# Fitting a nanobody to a Zn-ribbon motif protein

Our target is a Zn-ribbon motif protein, or possibly one domain of it, and our binder is a 126-residue nanobody.

Target sequence: MAKPRKKLPSRTVDVNCAACRTALYKYKKGGKGSLVKCFVERISQDYTHTPCTCPGCGQVFARETMIRGTPAYKIIGGKVQVK

Starting nanobody: EVQLVESGGGLVQPGGSLRLSCAASGRTSSIYAMAWYRQAPGKGRELVAGIIGFLAKRYADSVKGRFTISRDNAKNTLYLQMNSLRPEDTAVYYCAATTRGITYGGLVNPDAFNYWGQGTLVTVSS

A model of the two together, with the target as the first chain:
Amino acid sequence: MAKPRKKLPSRTVDVNCAACRTALYKYKKGGKGSLVKCFVERISQDYTHTPCTCPGCGQVFARETMIRGTPAYKIIGGKVQVK
Amino acid sequence: EVQLVESGGGLVQPGGSLRLSCAASGRTSSIYAMAWYRQAPGKGRELVAGIIGFLAKRYADSVKGRFTISRDNAKNTLYLQMNSLRPEDTAVYYCAATTRGITYGGLVNPDAFNYWGQGTLVTVSS
Repeated sequence: MAKPRKKLPSRTVDVNCAACRTALYKYKKGGKGSLVKCFVERISQDYTHTPCTCPGCGQVFARETMIRGTPAYKIIGGKVQVK
Repeated sequence: EVQLVESGGGLVQPGGSLRLSCAASGRTSSIYAMAWYRQAPGKGRELVAGIIGFLAKRYADSVKGRFTISRDNAKNTLYLQMNSLRPEDTAVYYCAATTRGITYGGLVNPDAFNYWGQGTLVTVSS
């Protein structure tokens, strides 16, 4: 049921690697539920050095995808923590 | 280090097509994002199209629907397919790359890119 909000999100969250807690993104989140994907357009800061890969430990935490024509990173379950 | 070499520019009539190529060499596995910029005489450089990774593409409004950016990982080459060319597309086209994380909005900022090619001239003559 995940679809992008038409307006900018209401809050910015920190997205961290679940394994090593390294910062991955600051993300403008629209909904209240768990983070299952990150729309590339809503990432306000990107701390990664390789797309979808943790710069601290090398854990691949997402994959590139398109959701209804909008580019996104589909989060691999359990690989990120949202704060 | 990353080296970028553009090719495919030339003279074309309005309505024509060109395909630009940008061959990347060196530490190409470090490339986070690539872009095509252009600079017309007396103007600053402007984003034409950018790509983060292989799927997240952004186009200038003036080229949407006419230009397509793509990136071939096996050949380490960035492409720009330019269709329905107009005289106002006349410019030197530059390939750019960054090895740092970049946001979608950051693609419009030339300072975000730390590697640049020499440029290839595209002339669309009426």

Numbering runs sequentially along each chain and follows no antibody scheme. The site on the target takes in helical V40 and E41, then I43, a strand from S44 to D46 and a loop from T48 to P51. Strand residues E64 to M66, P71 and Y73 complete it.

All structures and binding outcomes here are computed, not measured in the lab. We compare each mutant with the parent, meaning the best design so far.

## The binding loops and their partners

What is your verdict on G53D in CDR2: tighter, looser or the same?

Prediction: Much looser. The parent's glycine only grazes target P51 and E64, and with aspartate the nanobody has no reliable placement. Added bulk may be the trouble, perhaps worsened by a negative charge near E64.

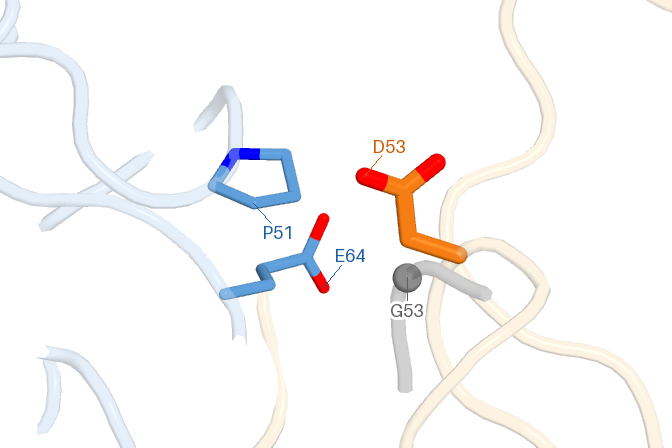
G53D beside target P51 and E64, with the old side chain in gray, the new one in orange and target residues in blue. Throughout, dashed lines are the polar contacts of just the one model drawn; the text counts only contacts that most of the models share.

Is there any binding benefit from I52M, one position earlier?

Prediction: None, it is a large liability. Isoleucine lightly brushes target V40, E64 and Y73, so its contacts hardly explain why the mutant cannot be placed with confidence. Its branched side chain may support CDR2 in a way that flexible methionine cannot.

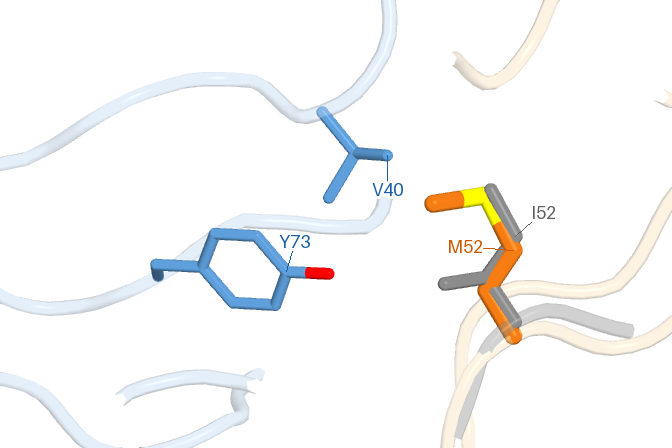
I52M with target V40 and Y73.

Could you tell me whether Y104R, in CDR3, is likely to hurt the interaction?

Prediction: Yes, it likely hurts a great deal. Tyrosine rests against target V40 and E41, while arginine yields no dependable complex. A positive charge looks attractive beside glutamate, but it may be a poor substitute for a broad ring.

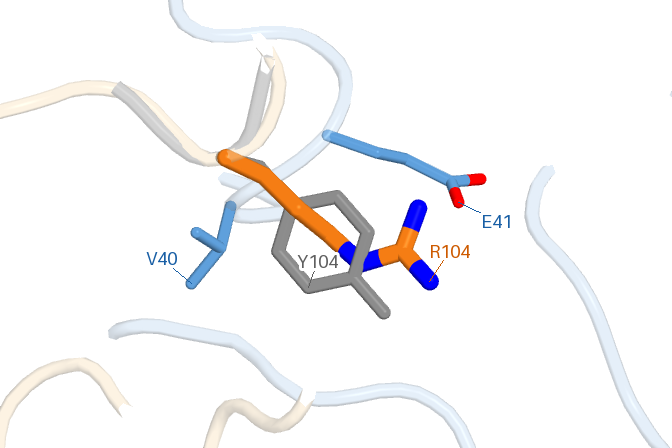
Y104R with target V40 and E41.

Would you keep or drop G101H, also in CDR3?

Prediction: Drop it, since binding suffers badly. Glycine skims target D46 and T48, and histidine leaves the binding arrangement uncertain. Light contact need not mean spare room, and glycine also allows backbone shapes that other residues resist.

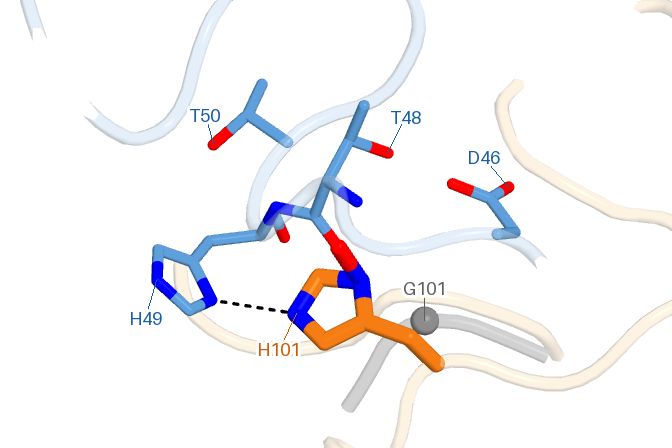
G101H near target D46, T48, H49 and T50.

Does Y32L, in CDR1, make binding tighter, looser or no different?

Prediction: Far looser. Tyrosine hydrogen-bonds to target D46 and T48 and lies along the loop from T48 to P51. The leucine mutant has no convincing fit, plausibly because a hydrocarbon side chain offers these polar partners no hydrogen bond.

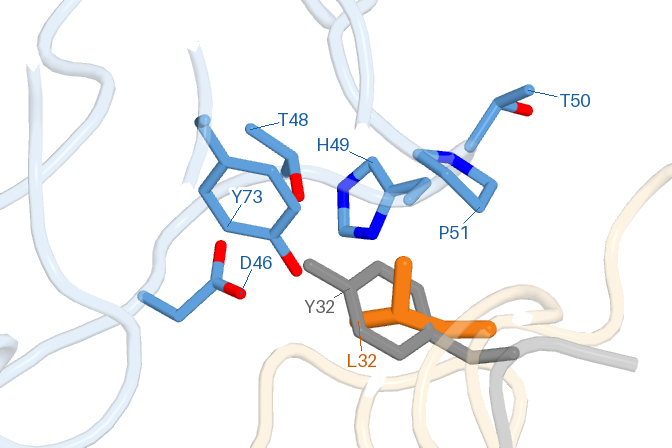
Y32L among target D46, T48 to P51, and Y73.

Does binding gain anything from the CDR3 pair G101H/I102S?

Prediction: Nothing, the pair is a serious liability. The parent's G101 and I102 both sit at the fringe of target D46, and the mutant cannot be reliably positioned. G101H already does comparable harm alone, so we learn little about serine.

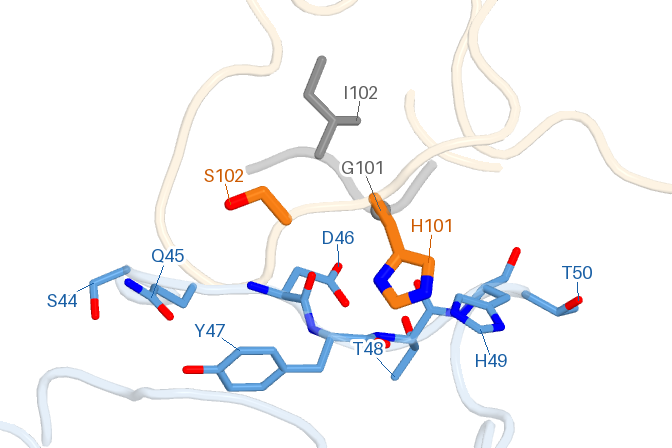
G101H/I102S laid onto the parent's pose, with target S44 through T50.

Is G53Q, back in CDR2, likely to harm the interaction?

Prediction: Yes, severely. Glycine's faint contact with target P51 and E64 gives way to an uncertain complex. Glutamine is neutral, which suggests that charge alone does not account for the aspartate result and that size matters.

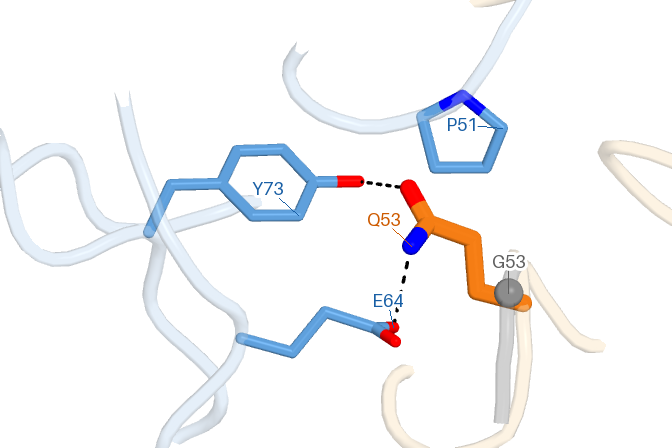
G53Q with target P51, E64 and Y73.

Should we keep or drop Y32V/G101K, which edits CDR1 and CDR3 together?

Prediction: Drop it, as binding falls sharply. Both original residues face target D46 and T48, and no trustworthy placement emerges without them. Valine removes a hydrogen-bonding group while lysine adds bulk, and we cannot divide the blame.

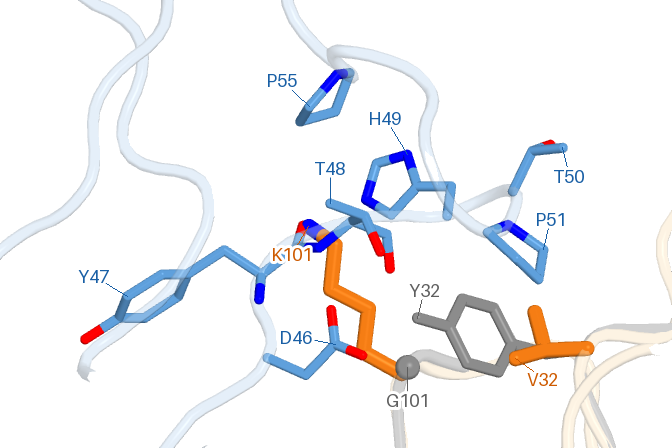
Y32V/G101K laid onto the parent's pose, with target D46 through P51 and P55.

## The base of CDR3

How do you call T98V: tighter, looser or the same?

Prediction: Tighter. Neither threonine nor valine makes steady contact with the target, so direct contacts do not explain this. Swapping a hydroxyl for a methyl preserves the branched shape and might help the loop settle. T98V is carried forward in the new parent.

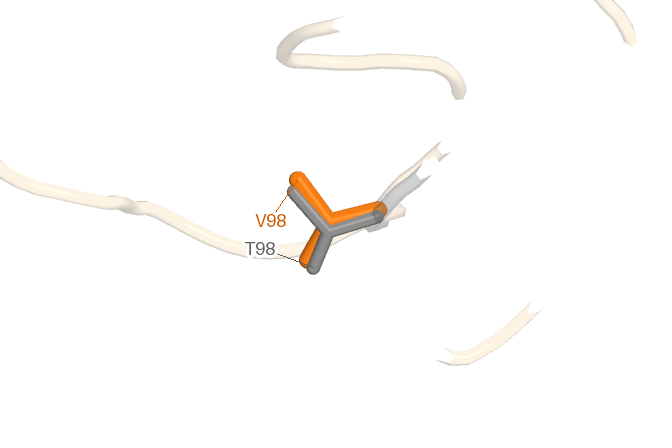
T98V, with no target residue close enough to be drawn.

## Along the target from V40 to P51

Do you expect any benefit from I52K in CDR2?

Prediction: None, it is a liability. Where isoleucine makes only glancing contacts, lysine presses on target V40 and forms a salt bridge with D46. Binder Y32 also gains packing against target D46, while binder T103 loses its contact with target I43. As with methionine, losing isoleucine's shape may be the cost, and a new salt bridge need not repay it.

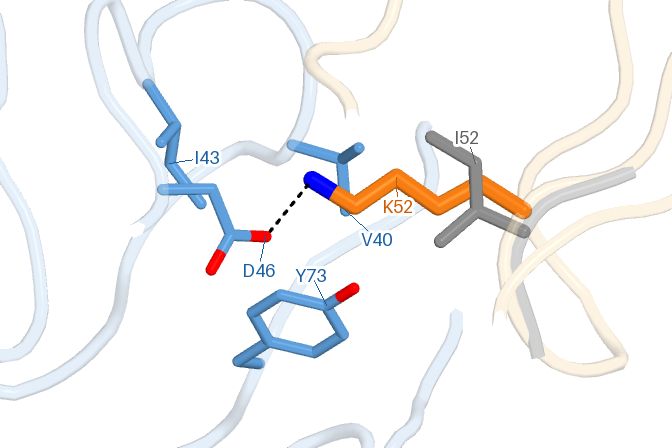
I52K with target V40, I43, D46 and Y73.

Would Y104R hurt the interaction in this parent, which carries V98?

Prediction: Yes, it likely does. This time arginine forms a salt bridge with target E41, but tyrosine's packing against V40 and E41 is gone. Setbacks in two parents suggest that the ring is worth more than the charge pair.

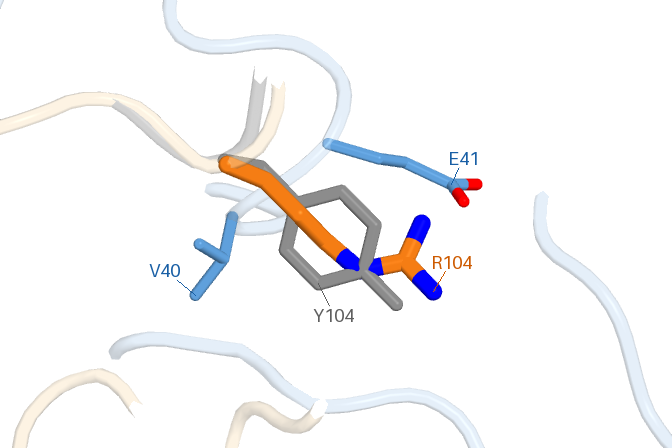
Y104R beside target V40 and E41.

Is G101Y one to keep or one to drop?

Prediction: One to drop, with much weaker binding. In this parent, the backbone of G101 hydrogen-bonds to the backbone of target T48. With tyrosine, no credible complex appears. Such a close approach between main chains probably leaves little room for a large side chain.

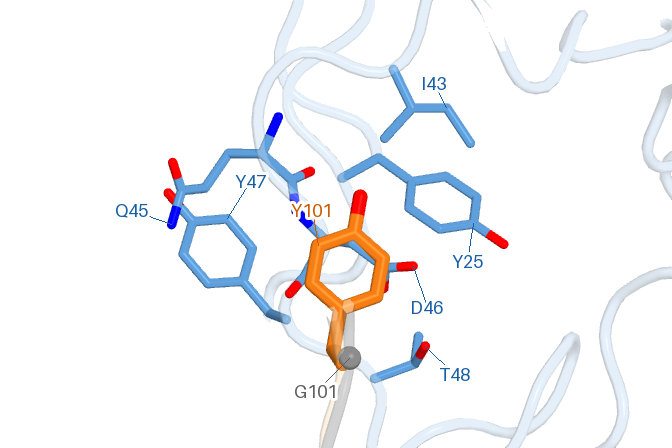
G101Y laid onto the parent's pose, with target Y25, I43 and Q45 through T48.

What about Y32N in CDR1: tighter, looser or the same?

Prediction: About the same. Asparagine gives up tyrosine's packing and its hydrogen bonds to target D46 and T48, but bonds to the backbone of target H49. Set beside leucine, this suggests that polarity matters more than size here, although the parents differ. The parent keeps Y32.

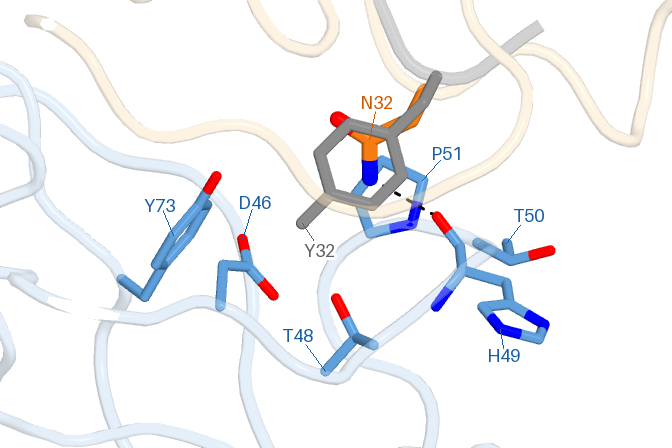
Y32N among target D46, T48 to P51, and Y73.

## Around target P51 and E64

Is there a benefit to be had from G53I?

Prediction: No, it is a major liability. Glycine's slight contact with target P51 and E64 is replaced by no clear binding arrangement. Acidic, neutral polar and hydrophobic side chains have now fared alike, pointing to crowding as the shared cause.

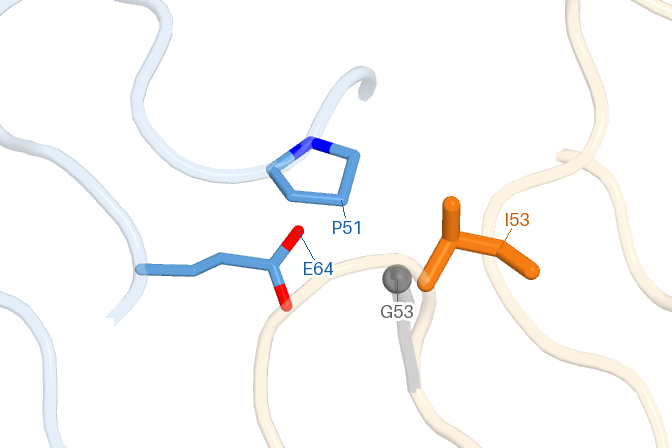
G53I laid onto the parent's pose, with target P51 and E64.

Can you say whether G53A is likely to hurt?

Prediction: No, it should actually help. Alanine nestles against target P51, which glycine scarcely reaches. A single methyl seems to fill a gap beside the proline ring that is too small for the larger residues. G53A joins T98V in the parent.

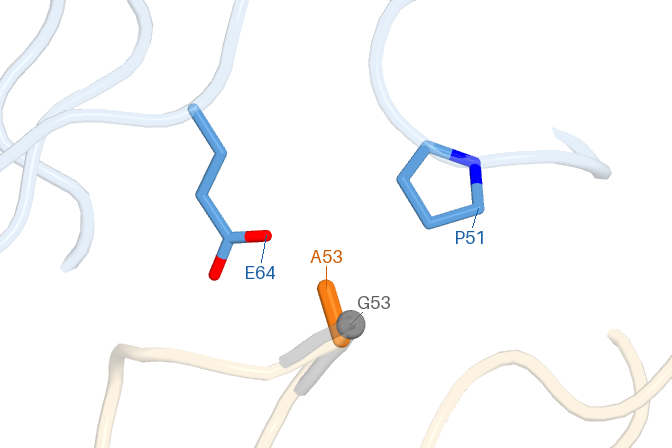
G53A with target P51 and E64.

Would you keep or drop F54Y, next along CDR2?

Prediction: Drop it, because binding suffers greatly. The backbone of F54 hydrogen-bonds to target E64, whereas tyrosine only brushes that residue. Binder L55 loses its own backbone bond to E64, and binder Y32 loses packing against target T48. The added hydroxyl may shift the loop enough to misalign its main chain.

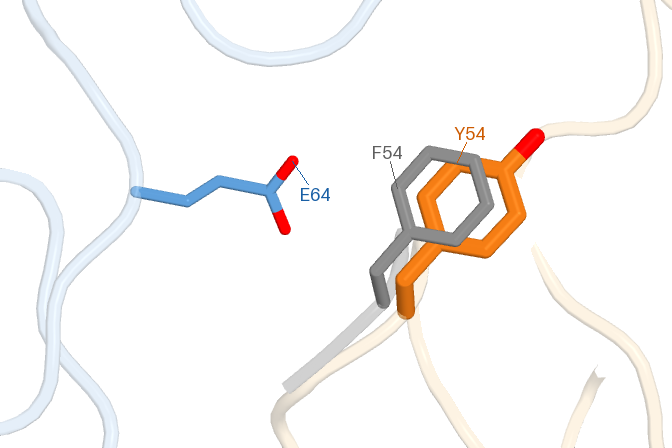
F54Y with target E64.

What is your verdict on Y32H/F54L, spanning CDR1 and CDR2: tighter, looser or the same?

Prediction: Tighter. Histidine retains a hydrogen bond to target D46 and packing against P51, and adds a bond to the backbone of H49. Tyrosine's other contacts go, as does the packing of binder T103 against target I43. Leucine preserves the backbone bond to target E64. A compact polar ring plausibly suits position 32, but neither edit is tested alone, so the credit belongs to the pair. Both are carried forward.

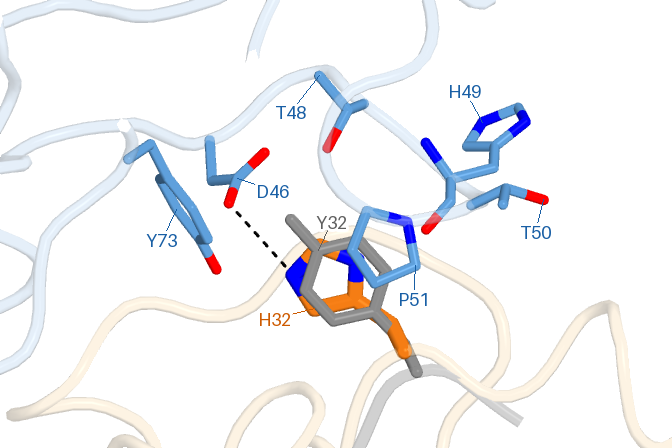
Y32H among target D46, T48 to P51, and Y73.

## The whole interface

The best design overall carries Y32H/G53A/F54L/T98V. It is predicted to bind far better than the starting nanobody, and its interface is modelled with confidence.

Final nanobody: EVQLVESGGGLVQPGGSLRLSCAASGRTSSIHAMAWYRQAPGKGRELVAGIIALLAKRYADSVKGRFTISRDNAKNTLYLQMNSLRPEDTAVYYCAAVTRGITYGGLVNPDAFNYWGQGTLVTVSS

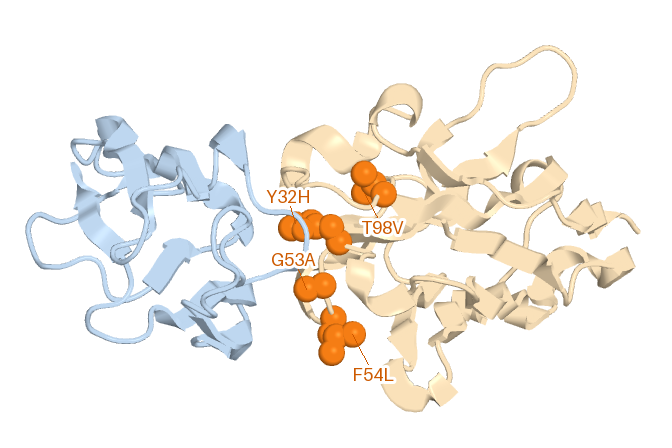
The final complex, with the target in pale blue, the binder in pale orange and the side chains that differ from the start as orange spheres.

So what does this target want from a binder? At binder position 32, the predictions favor a side chain that can hydrogen-bond to target D46 or the neighboring loop. Tyrosine and asparagine serve about equally, and histidine does well in company with L54.

In CDR2, they favor isoleucine at 52 and a small alanine at 53 against target P51. The backbones of binder L54 and L55 bond to target E64, with L55 also lying along E64 to M66, while binder A56 meets target V40 and P71.

In CDR3, they favor valine at 98, away from the target, and glycine at 101 for a backbone bond to target T48. Tyrosine at 104 supplies a ring against target E41. Binder T103 rests on target S44 and Q45, though it is never varied, and neither are binder L55 and A56.

The predictions argue against side chains larger than alanine at 53, bulk at 101, a purely hydrophobic residue at 32 and tyrosine at 54. They also disfavor methionine at 52, and trading the residues at 52 or 104 for a salt bridge. On this surface, close fit and well-placed hydrogen bonds appear to count for more than added charge.